The target is sulfurtransferase complex subunit TusC.

Target sequence: MKKIAIVITSPPHGTAKGREALDAALSLSDLNEVSLFFIGDGIYHLLPNQQPDKILARDYIVTFGVLELYDIEQCYICENDMINLPEGNRVIPVITLDQNTFSLKLHQSDHILTF

Starting binder sequence: SDEEAAELLRARFERVVAGGEESPVYQRFKERVERRVSKDFGRVVDAVFEIAEVLVLLGQPELAEQIVDLLISVDEENREFIARRFESILERVQ

This is the structural model for those sequences.
């Protein structure tokens, strides 16, 4: 069992990197302690209704919200980025950390995967 | 890809139910749902139905129903709301 940090820097649209981050979290969470770190444009993955819902078009809409039912409880956002995130419900609960604590948590990881 | 995420979800939840309700995997999952419903019902319901919709789209409505039924079993006060939402998903996928 390793401590794995998944750092999400890319926005929810215009790139596949957010999907790749979610795939990594889903795949690694069974055998490892996975923590999520939302930074920069990555914070917008926390907002509801960011993707179209087209069932008949075979568009599978899978968001970070599904992680609510996984063993992933360490989801962090830096307070410096929090000011850019609209108030309201988040698709998963996030823990707001100051910059120093955020960096400390990140560097306590055995592996860091950045997306 | 979205297809990879959907298959990862399907495989996970098939494992949750495969051993029956008495299995350690099923019970651990149920306890997690119970704990999280007490903290935020809306978020848990949204997560369950995001997964259920994926499972129905993958041709696995029975697996989706099992996960939805588990949610109902831990939150009976909202059973009619939960059941109606699942039926809406089934109607849309036709």
């Amino acid at each position: 069992m390793k401590k794995i940090a998944i750092v999400i820097t890319s926005p929810p649209h215009g790139t596949a990197k957010g999907r790749e981050a979610l795939d990594a979290a889903l795949s690694l969470s069974d055998l490892n302690e996975v923590s999520l770190f939302f930074i920069g444009d990555g914070i917008y993955h926390l907002l509801p209704n960011q993707q179209p819902d087209k069932i008949l078009a075979r568009d599978y809409i899978v968001t970070f919200g599904v992680l609510e039912l996984y063993d992933i409880e360490q989801c962090y956002i830096c307070e410096n980025d929090m000011i850019n995130l609209p108030e309201g419900n988040r698709v998963i609960p996030v823990i707001t950390l100051d910059q120093n604590t955020f960096s400390l948590k990140l560097h306590q990881s055995d592996h860091i995967l950045t997306f | 890809s979205d297809e990879e995420a959907a298959e990862l979800l399907r495989a996970r939840f098939e494992r949750v139910v495969a051993g029956g309700e008495e299995s350690p995997v099923y019970q651990r999952f149920k306890e997690r749902v119970e704990r999280r419903v007490s903290k935020d019902f809306g978020r848990v319901v949204d997560a369950v139905f995001e997964i259920a919709e994926v499972l129905v789209l993958l041709g696995q409505p029975e697996l989706a129903e099992q996960i939805v039924d588990l949610l109902i079993s831990v939150d009976e006060e909202n059973r009619e709301f939960i059941a109606r939402r699942f039926e809406s998903i089934l109607e849309r996928v036709q």

The structures and effects described here were computed rather than measured, and remain unverified predictions.

## Variant 1: L8I, R43E, V54I

In the starting binder, Leu8 lay against the target's Asp23 and Leu26, while Val54 only grazed residues 60–62. Binder Arg43 rested on target Glu68 and residues 91–93 and hydrogen-bonded to the Arg90 backbone. The three swaps were predicted to impair binding, and the complex could not be modelled reliably. Placing a carboxylate beside Glu68 was a plausible cost, though it was not tested alone.

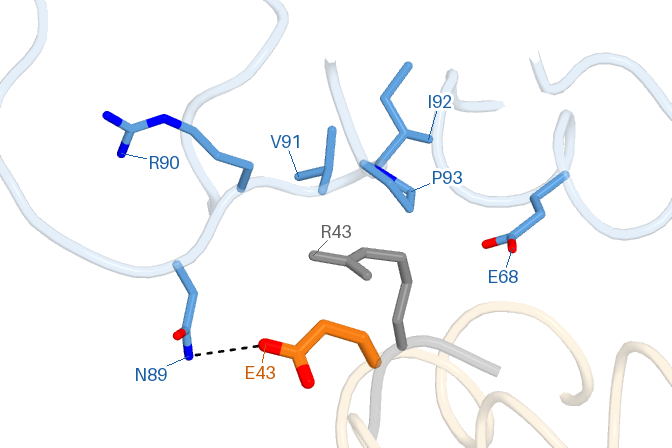
R43E near target Glu68 and residues 89–93, with the old side chain gray, the new one orange and target residues blue. The close-ups each come from a single predicted structure, whose polar contacts are dashed; the discussion ignores those that don't recur across predictions.

## Variant 2: D2W, R36W

Binder Asp2 touched target Tyr60 and formed a salt bridge with Arg19. Binder Arg36 paired with target Glu73 and hydrogen-bonded to the backbone of Glu68 and Tyr70. The double tryptophan variant was a poorer predicted binder, with no dependable placement. Trading charged partners for bulky rings probably suited these polar sites badly.

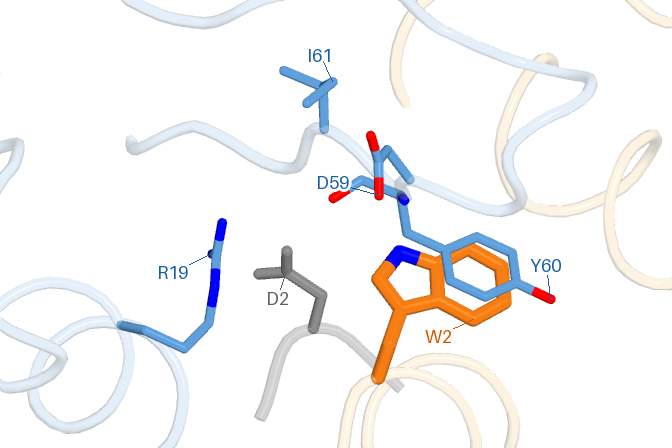
D2W laid onto the parent's pose, near target Arg19 and Tyr60.

## Variant 3: R12K, R15Y, R43L

Binder Arg12 and Arg15 both formed salt bridges with target Asp30, Arg12 also touched Tyr70, and Arg43 lay beside Glu68. Replacing all three was inferior by the score and left the pose uncertain. Removing positive charge opposite acidic residues may have contributed.

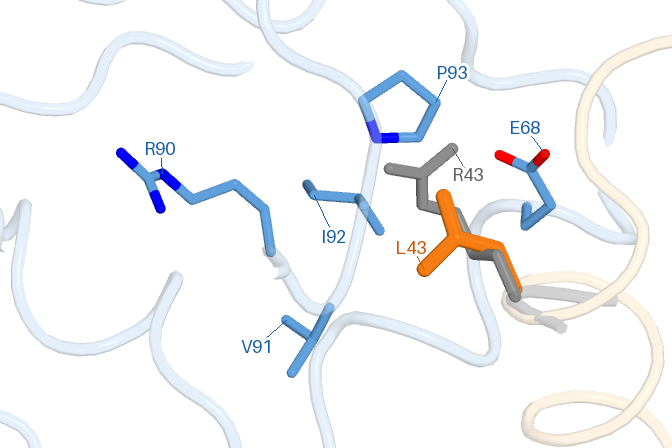
R43L beside target Glu68 and residues 90–93.

## Variant 4: F13M, F29I

The binder's Phe13 and Phe29 met the target's Tyr70 and Leu69, respectively. This pair of swaps was predicted to impair binding, and no convincing complex emerged. Both replacements were hydrophobic, so the size or flat shape of the rings may have mattered, at the interface or within the binder.

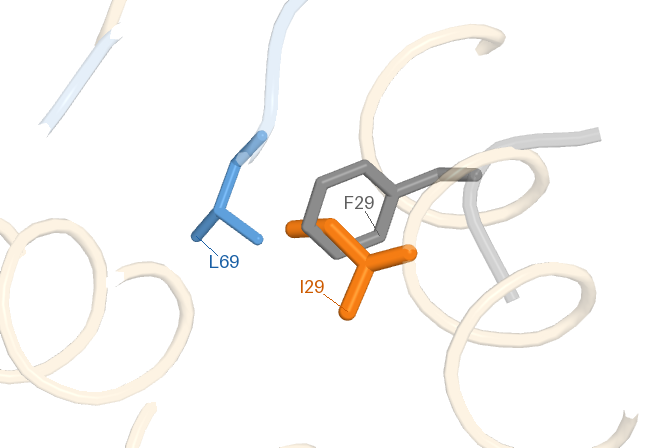
F29I laid onto the parent's pose, near target Leu69.

## Variant 5: L9I

Leu9, on the binder's first helix, sat against target Val62, Val66 and Tyr70. The isoleucine variant was a better predicted binder and became the parent. Ile9 retained only Val62, while binder Arg12 gained a hydrogen bond to the target's Leu69 backbone and binder Glu53 left target Ile55. The different branching may have let the helix settle more favorably, though the contacts offered no clear explanation.

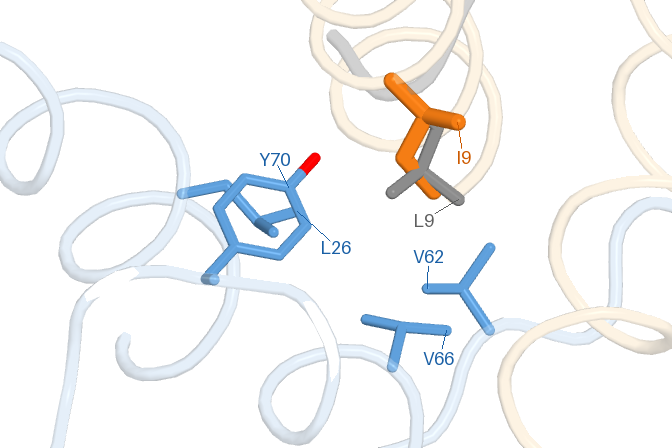
L9I among target Leu26, Val62, Val66 and Tyr70.

## Variant 6: A11R, I51T, L57R

Binder Ala11 had no lasting target contact. On the third helix, Ile51 touched target Val66 and Leu69, and Leu57 lay against target Tyr60 with a backbone hydrogen bond to Arg58. The variant was superior by the score, and all three swaps were carried forward. Arg57 kept Tyr60 and formed a salt bridge with target Asp59, Thr51 only brushed its former partners, and Arg11 found none. Binder Phe13 also reached target Leu69. The new charge pair could have helped, but its contribution was not isolated.

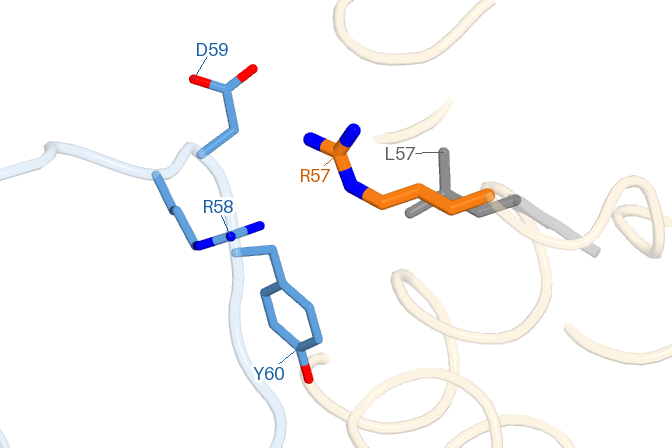
L57R beside target Arg58, Asp59 and Tyr60.

## Variant 7: E14A

Glu14, on the binder's first helix, made no persistent contact with the target. Swapping it for alanine left predicted binding essentially unchanged, and the parent stayed. Ala14 was equally uninvolved, and a new contact between binder Ile9 and target Val66 brought no evident benefit.

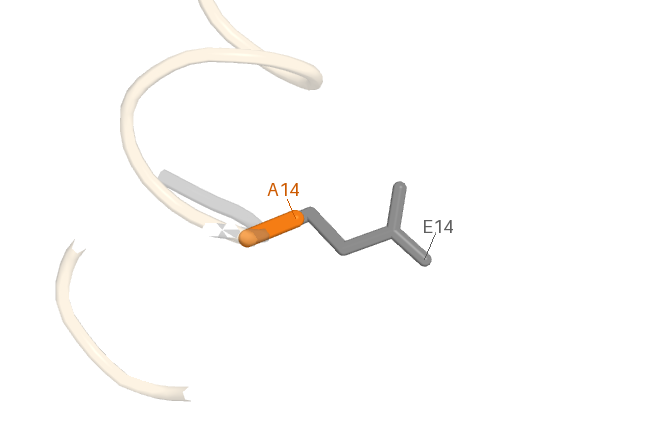
E14A, with no target residue close enough to draw.

## Variant 8: E31A, A47N

Binder Glu31 had no regular partner on the target, whereas Ala47 nestled against target Glu68 and Leu69. The variant was a far poorer predicted binder and could not be placed with confidence. Asparagine probably crowded a tight, partly hydrophobic spot, although losing Glu31 might also have affected the binder's second helix.

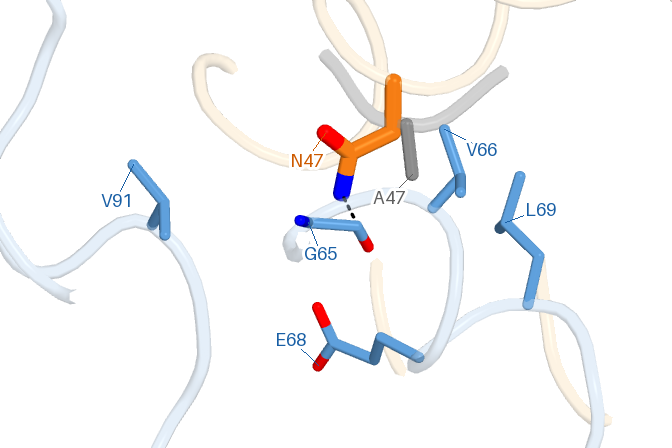
A47N near target Gly65, Val66, Glu68 and Leu69.

## Variant 9: R12I, E53S

Binder Arg12 paired with target Asp30, hydrogen-bonded to the Leu69 backbone and touched Tyr70. Binder Glu53 merely skimmed target Asp59. Together the swaps were predicted to impair binding severely. The pose shifted, with Ile12 against target Leu26 and Tyr70 and Ser53 out of contact, and binder Glu4 took over Asp2's salt bridge to target Arg19. Position 12 may have needed a hydrogen-bonding group, which isoleucine lacks.

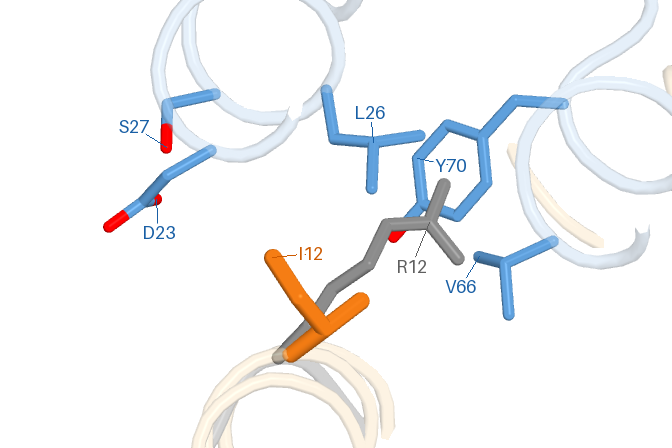
R12I near target Leu26 and Tyr70, with the old binder laid onto the new pose.

## Variant 10: L8V, R12N

Binder Leu8 covered target Asp23, Leu26 and Ser27, one turn from Arg12 and its salt bridge to Asp30. Shortening both side chains gave a better predicted binder, which became the parent. Val8 met target Leu22 and Asp23, while Asn12 lay against Leu26 and hydrogen-bonded to Asp23 and the Ser27 backbone. Binder Glu4 again replaced Asp2 at target Arg19.

The Arg12 salt bridge was thus dispensable. Because the Glu4 exchange also occurred in variant 9, the short polar Asn12 and the smaller Val8 seemed likelier sources of the gain, but their effects could not be separated.

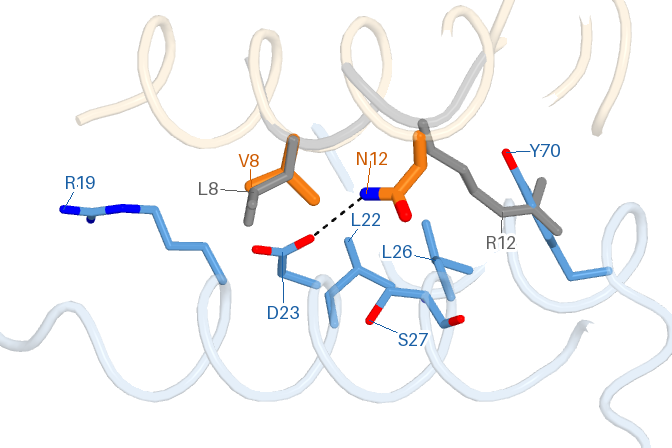
R12N and L8V near target Leu22, Asp23, Leu26 and Ser27, with the old binder laid onto the new pose.

## Variant 11: A6L, A47I

Binder Ala6 was at the fringe of target Val62, and Ala47 sat against target Leu69. Enlarging both proved far inferior by the score. Leu6 only grazed target Thr63, and Ile47 touched Glu68 and Leu69. Elsewhere, binder Asn12 lost its bond to target Ser27, and binder Ala5 and Arg43 left target Val62 and Pro93, respectively. Together with variant 8, this suggested little room at position 47, whatever the polarity.

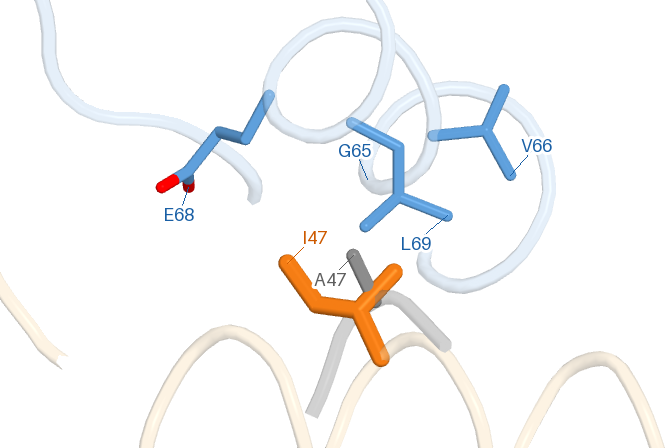
A47I against target Gly65, Val66, Glu68 and Leu69.

## Variant 12: D2S, R57K

Binder Asp2 now made only glancing contact with target Tyr60. Binder Arg57 lay against that ring and hydrogen-bonded to the target's Arg58 backbone. These swaps were predicted to improve binding, and both were kept. Ser2 and its neighbor Glu3 settled against Tyr60, while Lys57 held the ring and bonded to the Asp59 backbone instead. Binder Glu50 also gained packing against target Thr63. A closer fit around Tyr60 was a plausible reason.

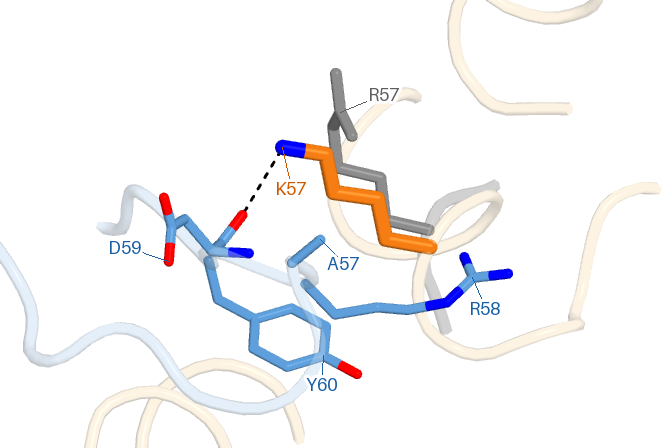
R57K beside target Arg58, Asp59 and Tyr60.

## Variant 13: S1Y, N12Y, R35K

Binder Ser1 scarcely reached target Arg19, Asn12 hydrogen-bonded to target Asp23 and Ser27, and Arg35 paired with target Asp71. The result was a much poorer predicted binder, lacking a trustworthy pose. Tyrosine was probably too large to reproduce Asn12's bonds, though the other swaps could have contributed.

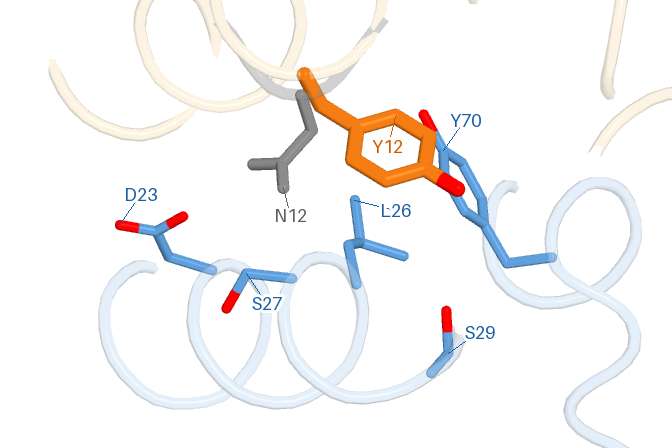
N12Y laid onto the parent's pose, near target Asp23, Leu26 and Ser27.

## Variant 14: R35K, D40N

Binder Arg35 formed its salt bridge with target Asp71, and the loop residue Asp40 lay at the edge of target Glu68. The variant was about level with the parent by the score and was not adopted. Lys35 preserved the salt bridge, and Asn40 remained peripheral. Either positive side chain apparently served at 35, pointing to the tyrosines as the trouble in variant 13.

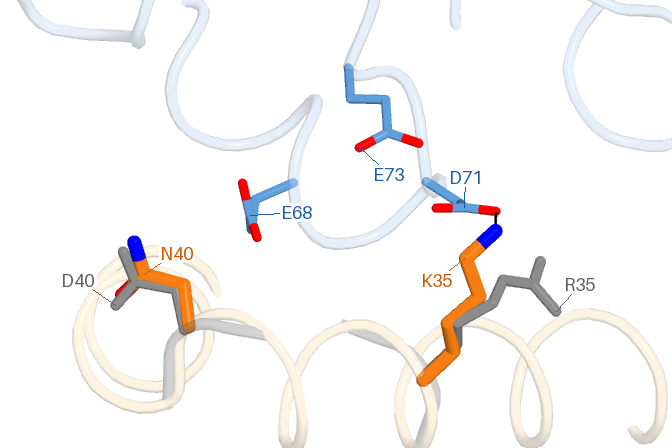
R35K and D40N near target Glu68, Asp71 and Glu73.

## Variant 15: E4D, L58W, V93E

Binder Glu4 paired with target Arg19, Leu58 rested on target Tyr60, and Val93 had no sustained target contact. The combination was predicted to impair binding. Asp4 still touched Arg19 but lost the salt bridge, presumably for lack of reach. Trp58 made no stable contact, and binder Ser2 and Glu3 also left Tyr60, while Glu93 stayed uninvolved. Losses at either target site could have explained the decline.

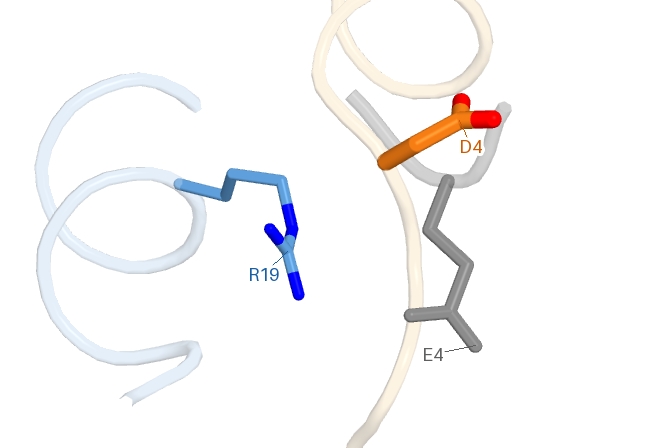
E4D beside target Arg19.

## Variant 16: R35W, R43G

Binder Arg35 paired with target Asp71, while Arg43 stretched across target Glu68 and Pro93. Removing both arginines gave a far poorer predicted binder. Trp35 and Gly43 hardly reached Asp71 and Glu68, respectively, and binder Arg32 lost its salt bridge to target Asp30. A new pairing of binder Arg15 with Asp30 did not compensate. This acidic edge probably favored long, positive side chains, and glycine may also have loosened the helix.

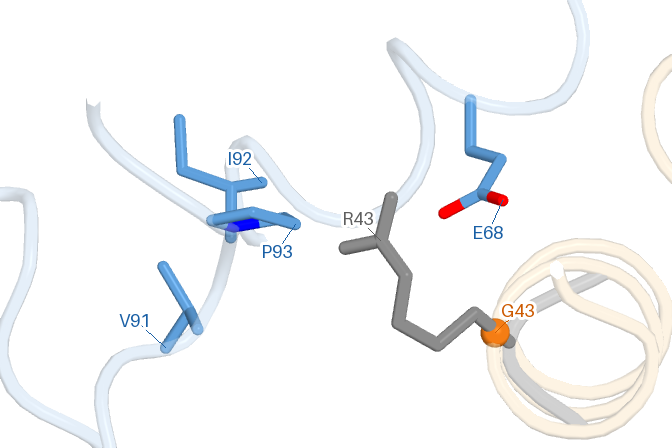
R43G near target Glu68, Val91, Ile92 and Pro93.

## What the target favored

Variant 12 was the best design, carrying D2S, L8V, L9I, A11R, R12N, I51T and L57K. It was a far better predicted binder than the start, with a confidently modelled interface.

Final binder sequence: SSEEAAEVIRRNFERVVAGGEESPVYQRFKERVERRVSKDFGRVVDAVFETAEVLVKLGQPELAEQIVDLLISVDEENREFIARRFESILERVQ

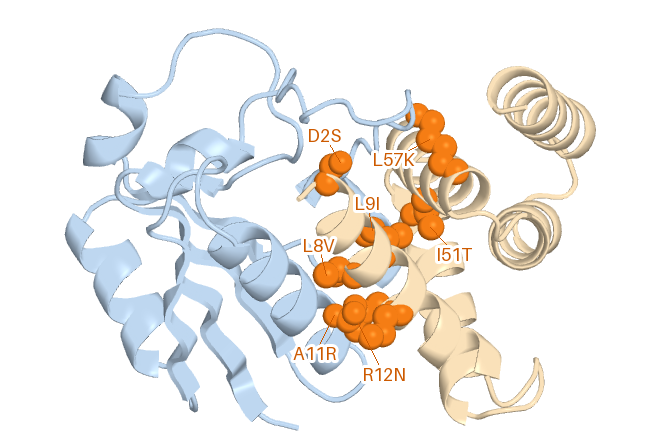
The final complex, with the target pale blue, the binder pale orange and side chains that differ from the start as orange spheres.

The predictions favored a closely fitted hydrophobic center: binder Ile9 against target Val62 and Val66, and Phe29, Val48 and a small Ala47 around target Leu69. Along the target helix spanning residues 19–27, they favored a full-length glutamate at binder position 4 for Arg19, a compact Val8, and a short hydrogen-bonding Asn12 for Asp23 and Ser27. Target Tyr60 was best met by binder Ser2, Lys57 and Leu58, with binder Glu50 hydrogen-bonding to nearby Thr63.

The target's acidic Asp30, Glu68, Asp71 and Glu73 were matched by positive binder side chains at 28, 32, 35, 36, 39 and 43. Most swaps were tested in groups, so individual preferences remained inferences. With that caution, the predictions argued against enlarging Ala47, putting isoleucine or tyrosine at 12, introducing tryptophan at the interface, or giving up the positive charge at 35, 36 and 43.